# Tuning a nanobody against a RuvC-like resolvase

The target is a RuvC-like resolvase: MVHRRILAIDPGNIESAWVVLDADTRRPLAFAKERNEHLLDIISGTDDGPPADHYAIEMVASYGMPVGAEVFETCVWIGRFQQTIDHWSPSAPCDLVKRQPVRLHHCHSTKAKDSNVTQALVDRFAPGQPNKGKGTKAEPGWFHGFRADVWQAYALGVYIADTTSEETTRP

The starting nanobody is: QLQLVESGGGLVQAGGSMRLSCAASGSISIDLMGWHRQAPGKQRELVAAILNEITGYDDSVKGRFTISRDNTKNTVYLQMNSLKVEDTAVYYCARYTFTLSGVDEYWGQGTQVTVSS

Predicted starting complex, target first:
């Protein structure tokens, strides 16, 4: 497929941030932070097909996470997203990705914070542009409209694009 | 229909180790699996959960218990180390399956774990 798309998800228990990006250019094509039920609708696609060829979901934790209600509910939503992807896009890869490899990729440190990852993205894709690469109303930048956890979802999507050179089929 | 069979419980001395198994009928590869426990006179509580590579633990067992699974055997395990008397309970395996409309819950019959001092 010449114009591969990646849908990356930063899941939460009520709302999730997501970005669809062009795998070749890394350009963000669509994004929001919104209710998990609406994200299920987006994953279900339209008459023109699914929203992406490759899916990625950030893992909340890979080891030792507390099993409080909020974290447990986030895991339930991850499962629901995975099932919906499998139903509508059974051949598309769906990666569950830990936060630390993404931080290491963008910032060369596993101890990087979210603000460091954001700055690394701005330095790479929008150097010198005002408002953290969002540009201005008159001249929108690469990150125009980005807010909240959309930055983290985009970081995940770029990580997938940077580390993958071939399409993978989900088993 | 869907069956979950726990095994591996019994009597163990404090400080000892034990491994529980939960065999499922059918594939669990995309399911959220969990271990719960219920001590006499107390409410059932979630002890550990696993979804793909994501694991989580109650604070009271963190560092002592490990949840894992073998998708080729459709089996979930709970490795319990450094057991304490307060770990005494009936341990239940739970399976959460996902459908387009929501989540279905399935439970095993439970297996007794008794930790003696």
């Amino acid at each position: 497929m010449v114009h591969r798309r990646i849908l990356a998800i930063d899941p939460g228990n009520i709302e999730s941030a997501w970005v669809v990006l062009d795998a070749d250019t890394r350009r963000p094509l669509a994004f929001a932070k919104e209710r998990n039920e609406h994200l299920l609708d987006i994953i279900s696609g339209t008459d023109d097909g699914p929203p992406a060829d490759h899916y990625a979901i950030e893992m909340v934790a890979s080891y030792g996470m507390p099993v409080g209600a909020e974290v447990f509910e986030t895991c339930v939503w991850i499962g629901r997203f995975q099932q919906t992807i499998d139903h509508w896009s059974p051949s598309a890869p769906c990666d569950l990705v830990k936060r630390q490899p993404v931080r290491l990729h963008h910032c060369h440190s596993t101890k990087a914070k979210d603000s460091n990852v954001t700055q690394a993205l701005v330095d790479r894709f929008a150097p010198g542009q005002p408002n953290k690469g969002k540009g201005t109303k008159a001249e929108p930048g690469w990150f125009h409209g980005f807010r909240a956890d959309v930055w983290q979802a985009y970081a995940l999507g770029v990580y997938i694009a940077d580390t993958t050179s071939e399409e993978t089929t989900r088993p | 229909q869907l069956q979950l069979v726990e095994s591996g419980g019994g009597l163990v001395q404090a400080g000892g180790s034990m491994r529980l198994s939960c065999a499922a009928s059918g594939s669990i590869s995309i399911d959220l699996m969990g271990w719960h426990r219920q001590a006499p006179g107390k409410q059932r509580e979630l002890v550990a959960a696993i979804l793909n590579e994501i694991t989580g633990y109650d604070d009271s067992v963190k560092g002592r218990f490990t949840i894992s699974r073998d998708n080729t055997k459709n089996t979930v395990y709970l490795q319990m180390n450094s057991l304490k008397v307060e770990d005494t309970a009936v341990y239940y395996c739970a399976r959460y399956t996902f459908t387009l409309s929501g989540v279905d819950e399935y439970w095993g019959q439970g297996t007794q774990v008794t930790v003696s001092s």

All structures and binding effects described here are predicted by computation, and none has been measured.

## CDR2 beside a target strand

The mutation p.Asn52Tyr, in CDR2 (numbering runs sequentially along each chain), is predicted to stabilize the complex. The original asparagine only grazes target Leu96, on a strand. Tyrosine rests against that leucine and forms a hydrogen bond with target Gln82. Its greater reach probably helps, offering a ring to the nonpolar neighbour and a hydroxyl to the polar one. This variant becomes the running best.

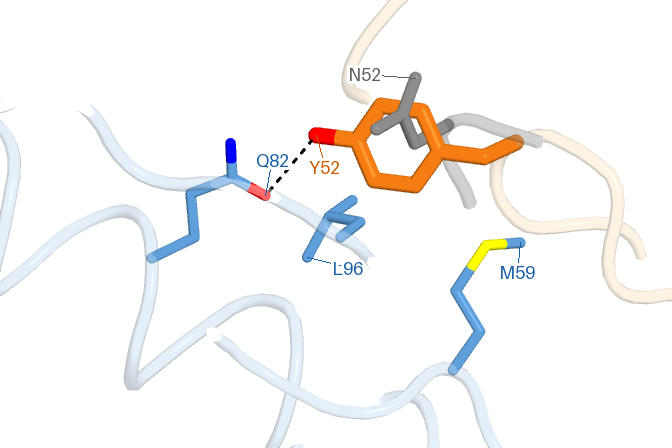
Close-up of p.Asn52Tyr, with the old side chain in gray, the new one in orange, and target Met59, Gln82 and Leu96 in blue. The close-ups each come from a single predicted structure, whose polar contacts are dashed; the text follows the consensus of the predictions, so the two can differ.

## CDR3 along the helical face

In CDR3, p.Gly102Gln is predicted to destabilize the complex. Glycine makes slight contact with target Arg80, while glutamine finds no lasting partner. Glycine allows backbone shapes that other residues adopt poorly, so the loop may be giving up that freedom for nothing in return. Gly102 stays.

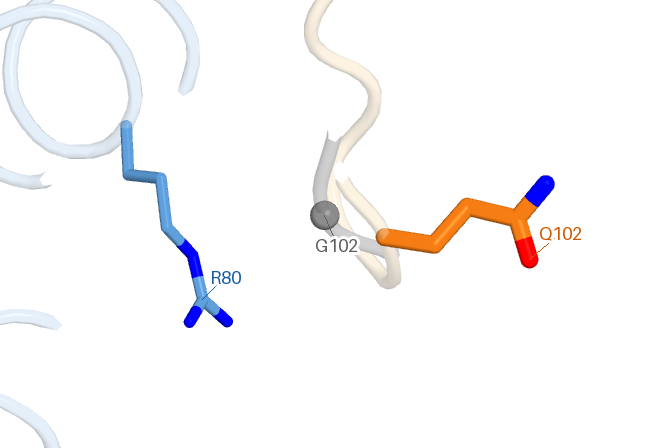
The p.Gly102Gln site beside target Arg80.

The variant p.Phe98Ile, in the same loop, is also predicted to destabilize the complex. The phenylalanine ring lies across a helical patch of the target formed by Val76, Gly79, Arg80 and Gln83. Isoleucine retains only Gly79 and Arg80, and binder Leu32 loses contact with target Cys75. A glycine leaves a shallow hollow on a helix, which a flat ring probably covers better than a short, branched chain.

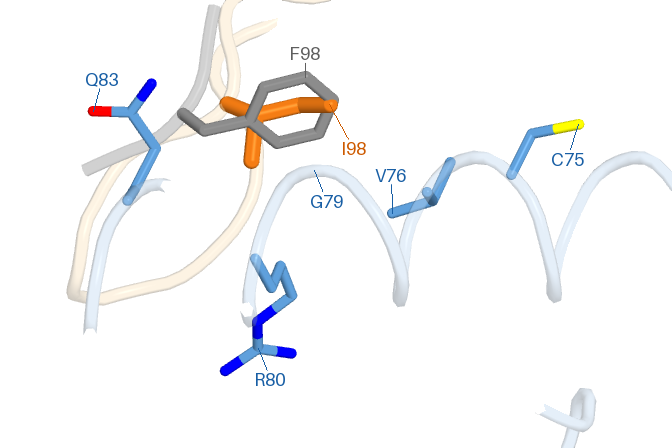
The p.Phe98Ile site with target Cys75, Val76, Gly79, Arg80 and Gln83.

With p.Phe98Gly, the prediction is a strongly destabilized complex. The side chain that spanned target Val76 to Gln83 is gone, and the nanobody can no longer be placed reliably. There are no new contacts to interpret, but the result suggests that the ring is an anchor.

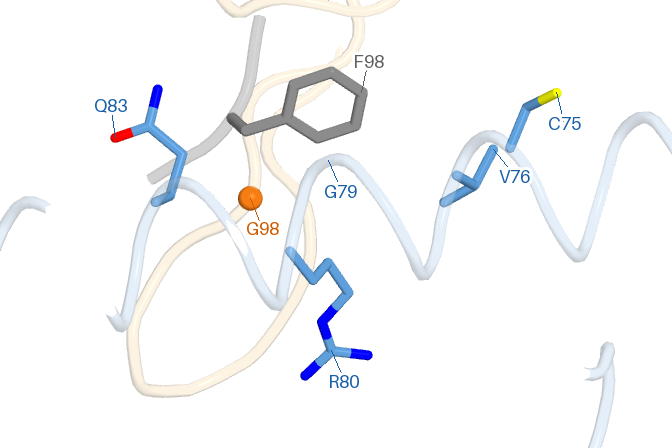
The p.Phe98Gly site, shown with target Val76, Gly79, Arg80 and Gln83.

Adding a hydroxyl to the ring through p.Phe98Tyr is predicted to destabilize the complex severely. The modelled arrangement is again too uncertain to show what replaces phenylalanine's contacts. One possibility is that the site has neither room nor a hydrogen-bond partner for the added oxygen. The running best keeps Phe98.

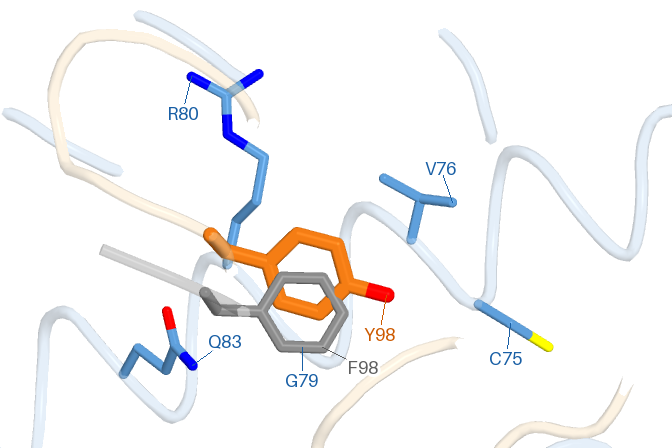
Target Val76, Gly79, Arg80 and Gln83 around p.Phe98Tyr.

## Around target Val71 and Phe72

Back in CDR2, p.Gly56Ile is predicted to stabilize the complex greatly. Glycine merely brushes target Met65 and Val67, whereas isoleucine settles against the helical Val71 and Phe72. Binder Ile54 also gains contact with target Ile78.

Some interactions are lost: binder Leu32 with target Cys75, the hydrogen bond from binder Tyr52 to target Gln82, and a salt bridge from binder Glu53 to target Lys98. Burying more nonpolar surface appears to outweigh them, and Ile56 joins Tyr52 in the running best.

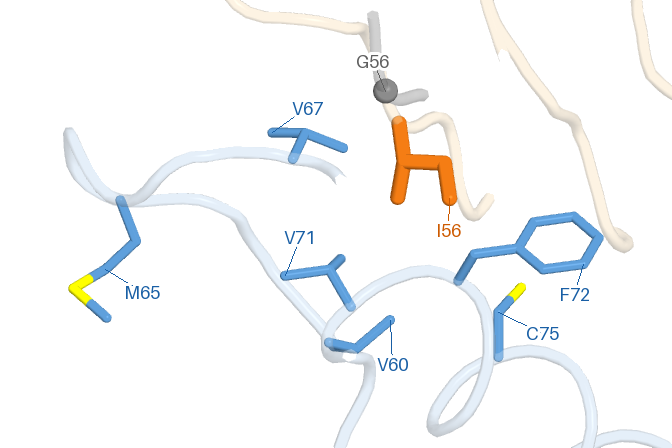
The p.Gly56Ile site with target Met65, Val67, Val71 and Phe72.

At the same position, p.Ile56Trp is predicted to destabilize the complex sharply. Tryptophan keeps target Val71 but trades Phe72 for the loop residue Val67, and binder Ile54 parts from target Ile78. The hydrogen bond between binder Tyr52 and target Gln82 returns without making up the difference. The indole seems too bulky to sit where isoleucine does, and Ile56 stays.

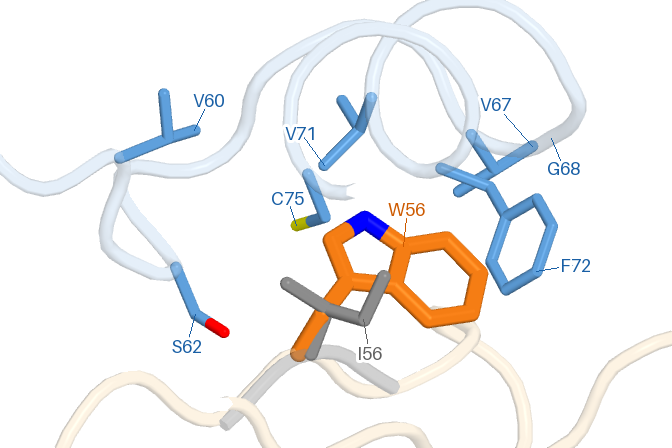
The p.Ile56Trp site among target Val67, Val71, Phe72 and Cys75.

The CDR3 mutation p.Tyr96Phe leaves predicted stability about the same. Either ring leans on target Phe72, which suggests that the aromatic surface makes the contact and the hydroxyl adds little. The running best retains Tyr96.

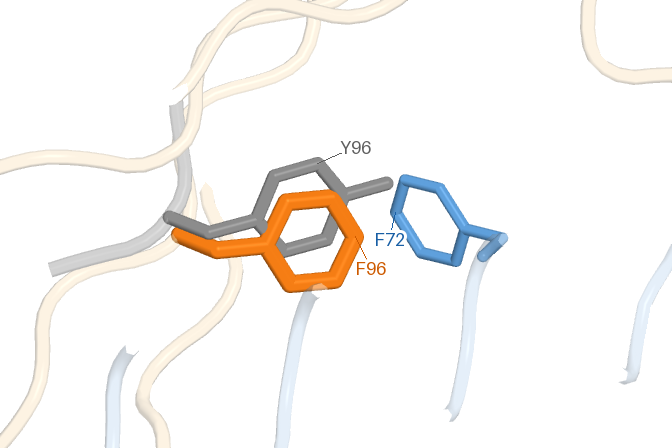
The p.Tyr96Phe site next to target Phe72.

## CDR1 at the rim

In CDR1, p.Ile30Lys is predicted to stabilize the complex. Isoleucine has no consistent contact with the target, but lysine forms a salt bridge with target Asp86. Its long, flexible side chain can carry a positive charge out to this acidic helix residue, which likely explains the gain. Lys30 is carried forward with Tyr52 and Ile56.

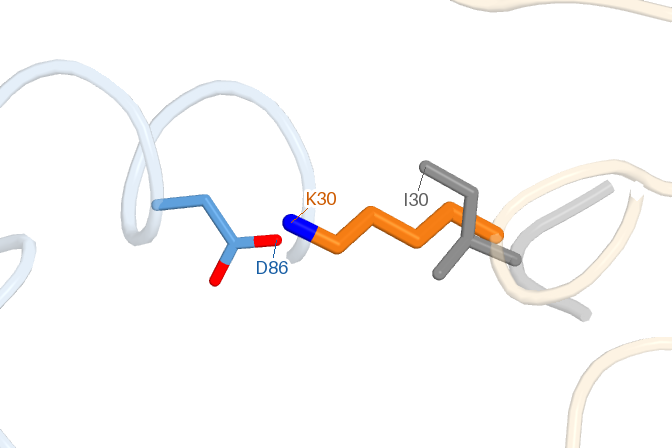
The p.Ile30Lys site with target Asp86.

## Across CDR2 and CDR3

Repeated with Lys30 in place, p.Ile56Trp is again predicted to destabilize the complex by a wide margin. Here isoleucine touches target Val71, Phe72 and Cys75, while tryptophan reaches Val67 and Val71. Binder Glu53 also loses target Met59, and binder Ile54 loses target Ile78. The recurring pattern points to a local problem of fit, and the variant is set aside.

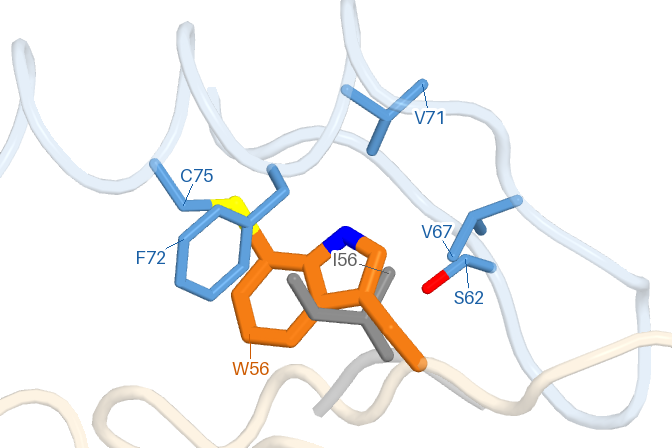
The p.Ile56Trp site, drawn with target Ser62, Val67, Val71, Phe72 and Cys75.

For p.Thr99Ile in CDR3, the complex is predicted to be about as stable as before. Both side chains only skim target Gln83, so the extra nonpolar surface apparently has little to bury itself against. Thr99 remains.

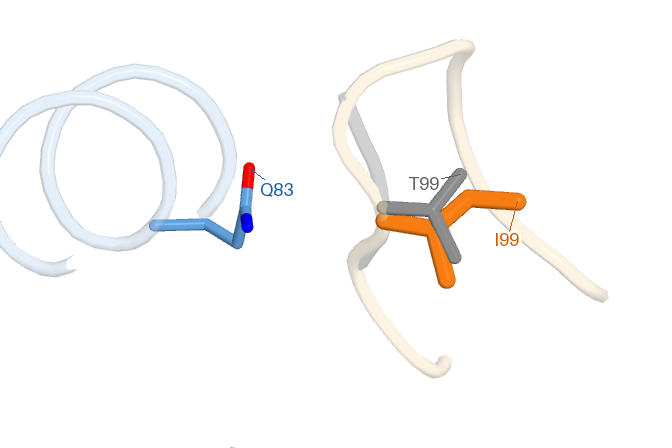
The p.Thr99Ile site near target Gln83.

The CDR2 variant p.Leu51Phe is predicted to make no appreciable difference to stability. Phenylalanine preserves leucine's contacts with target Cys75 and Ile78 and adds Met59. Binder Tyr52 also reaches Met59 and regains its hydrogen bond to target Gln82, while binder Glu53 swaps Met59 for the salt bridge with target Lys98.

Meanwhile, binder Lys30 loses its salt bridge to target Asp86, and binder Leu32 loses target Val76. These gains and losses plausibly cancel, and the running best keeps Leu51.

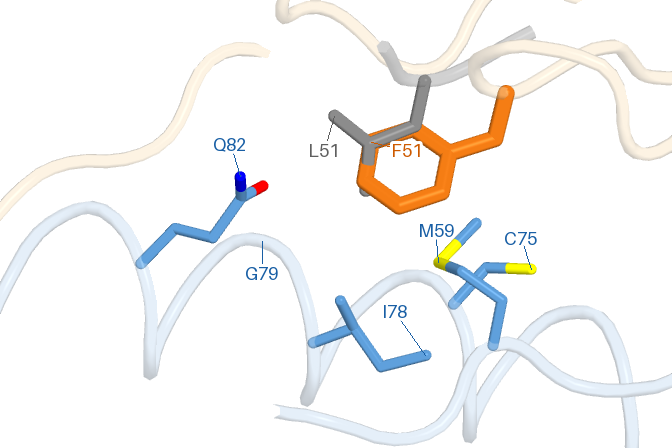
The p.Leu51Phe site with target Met59, Cys75, Ile78 and Gln82.

Nearby, p.Ile56Met is predicted to destabilize the complex. Methionine holds on to target Val71 and Cys75 but, like tryptophan, exchanges Phe72 for Val67, and binder Ile54 again loses target Ile78. Being nonpolar seems insufficient here: isoleucine's compact, branched shape probably fits the helix better than a long, flexible chain. Ile56 is retained.

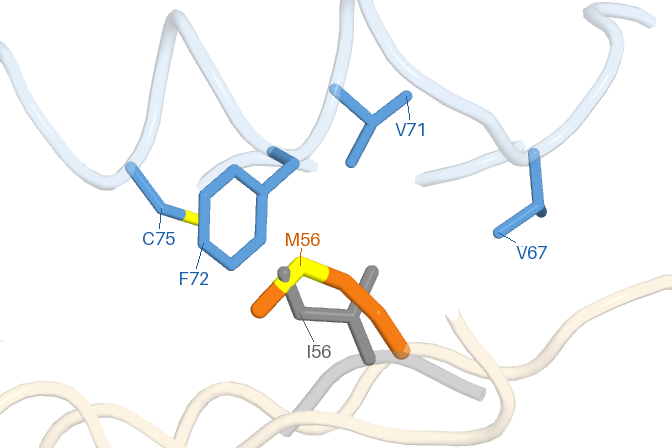
Target Val67, Val71, Phe72 and Cys75 around p.Ile56Met.

The mutation p.Leu51Asn is predicted to destabilize the complex heavily. Where leucine sits firmly against target Cys75 and Ile78, asparagine makes only glancing contact with Cys75, Gly79 and Gln82. Asparagine is not much smaller than leucine, and phenylalanine is tolerated, so the likely trouble is a polar amide facing a nonpolar patch. Leu51 stays.

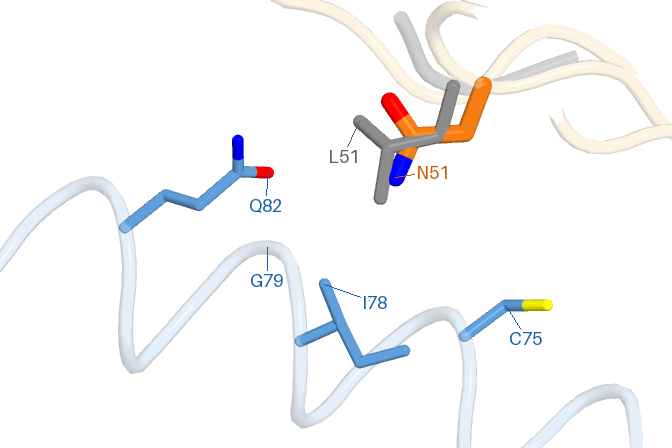
The p.Leu51Asn site with target Cys75, Ile78, Gly79 and Gln82.

The same substitution in CDR3, p.Leu100Asn, leaves the complex's predicted stability essentially unchanged. Leucine lies against target Gln83, Thr84 and His87. Asparagine stays against His87 and forms hydrogen bonds with both it and Gln83. This part of the target is more polar than the patch facing binder position 51, so hydrogen bonds can probably replace the lost packing. The mutation is not carried forward.

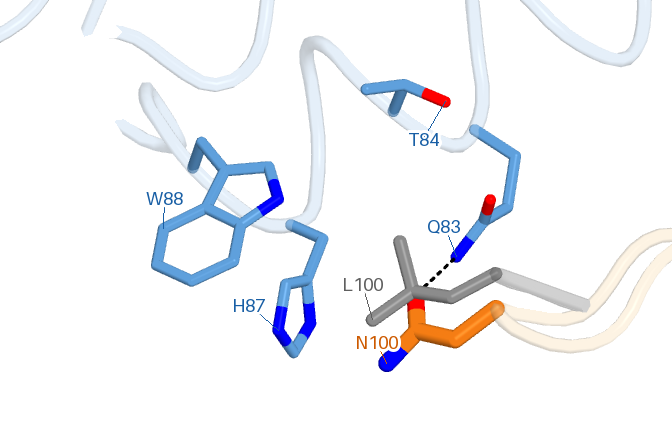
The p.Leu100Asn site with target Gln83, Thr84, His87 and Trp88.

## The whole interface

The best design overall is p.Ile30Lys/p.Asn52Tyr/p.Gly56Ile. Together these mutations are predicted to stabilize the complex greatly relative to the start, and the interface is modelled with confidence.

Its sequence is: QLQLVESGGGLVQAGGSMRLSCAASGSISKDLMGWHRQAPGKQRELVAAILYEITIYDDSVKGRFTISRDNTKNTVYLQMNSLKVEDTAVYYCARYTFTLSGVDEYWGQGTQVTVSS

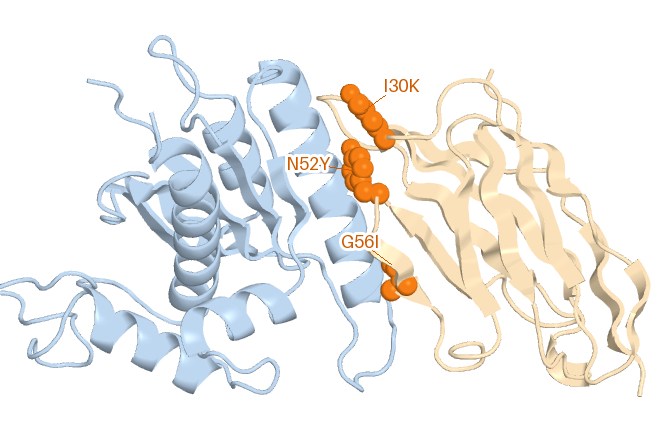
The final complex, with the target in pale blue, the binder in pale orange, and side chains that differ from the start as orange spheres.

The predictions favor a binder that covers the target's nonpolar helical surface, from Val71 to Gly79, with closely fitting side chains. That means compact, branched isoleucine at binder position 56, phenylalanine at 98, and a hydrophobic residue such as leucine or phenylalanine at 51. Binder Leu32, Leu46 and Ala49 gather around target Phe72, along with position 96, where tyrosine and phenylalanine do about equally well.

At the edges, the favored residues are lysine at binder position 30, opposite target Asp86, and tyrosine at 52, against target Gln82 and Leu96. There is more freedom at binder position 99, which accepts threonine or isoleucine, and at 100, which accepts leucine or asparagine.

The predictions argue against glycine, methionine or tryptophan at binder position 56, a smaller side chain or an added hydroxyl at 98, a polar amide at 51, and glutamine in place of Gly102. Above all, they favor keeping the central nonpolar contacts snug and placing polar groups where the target offers a partner.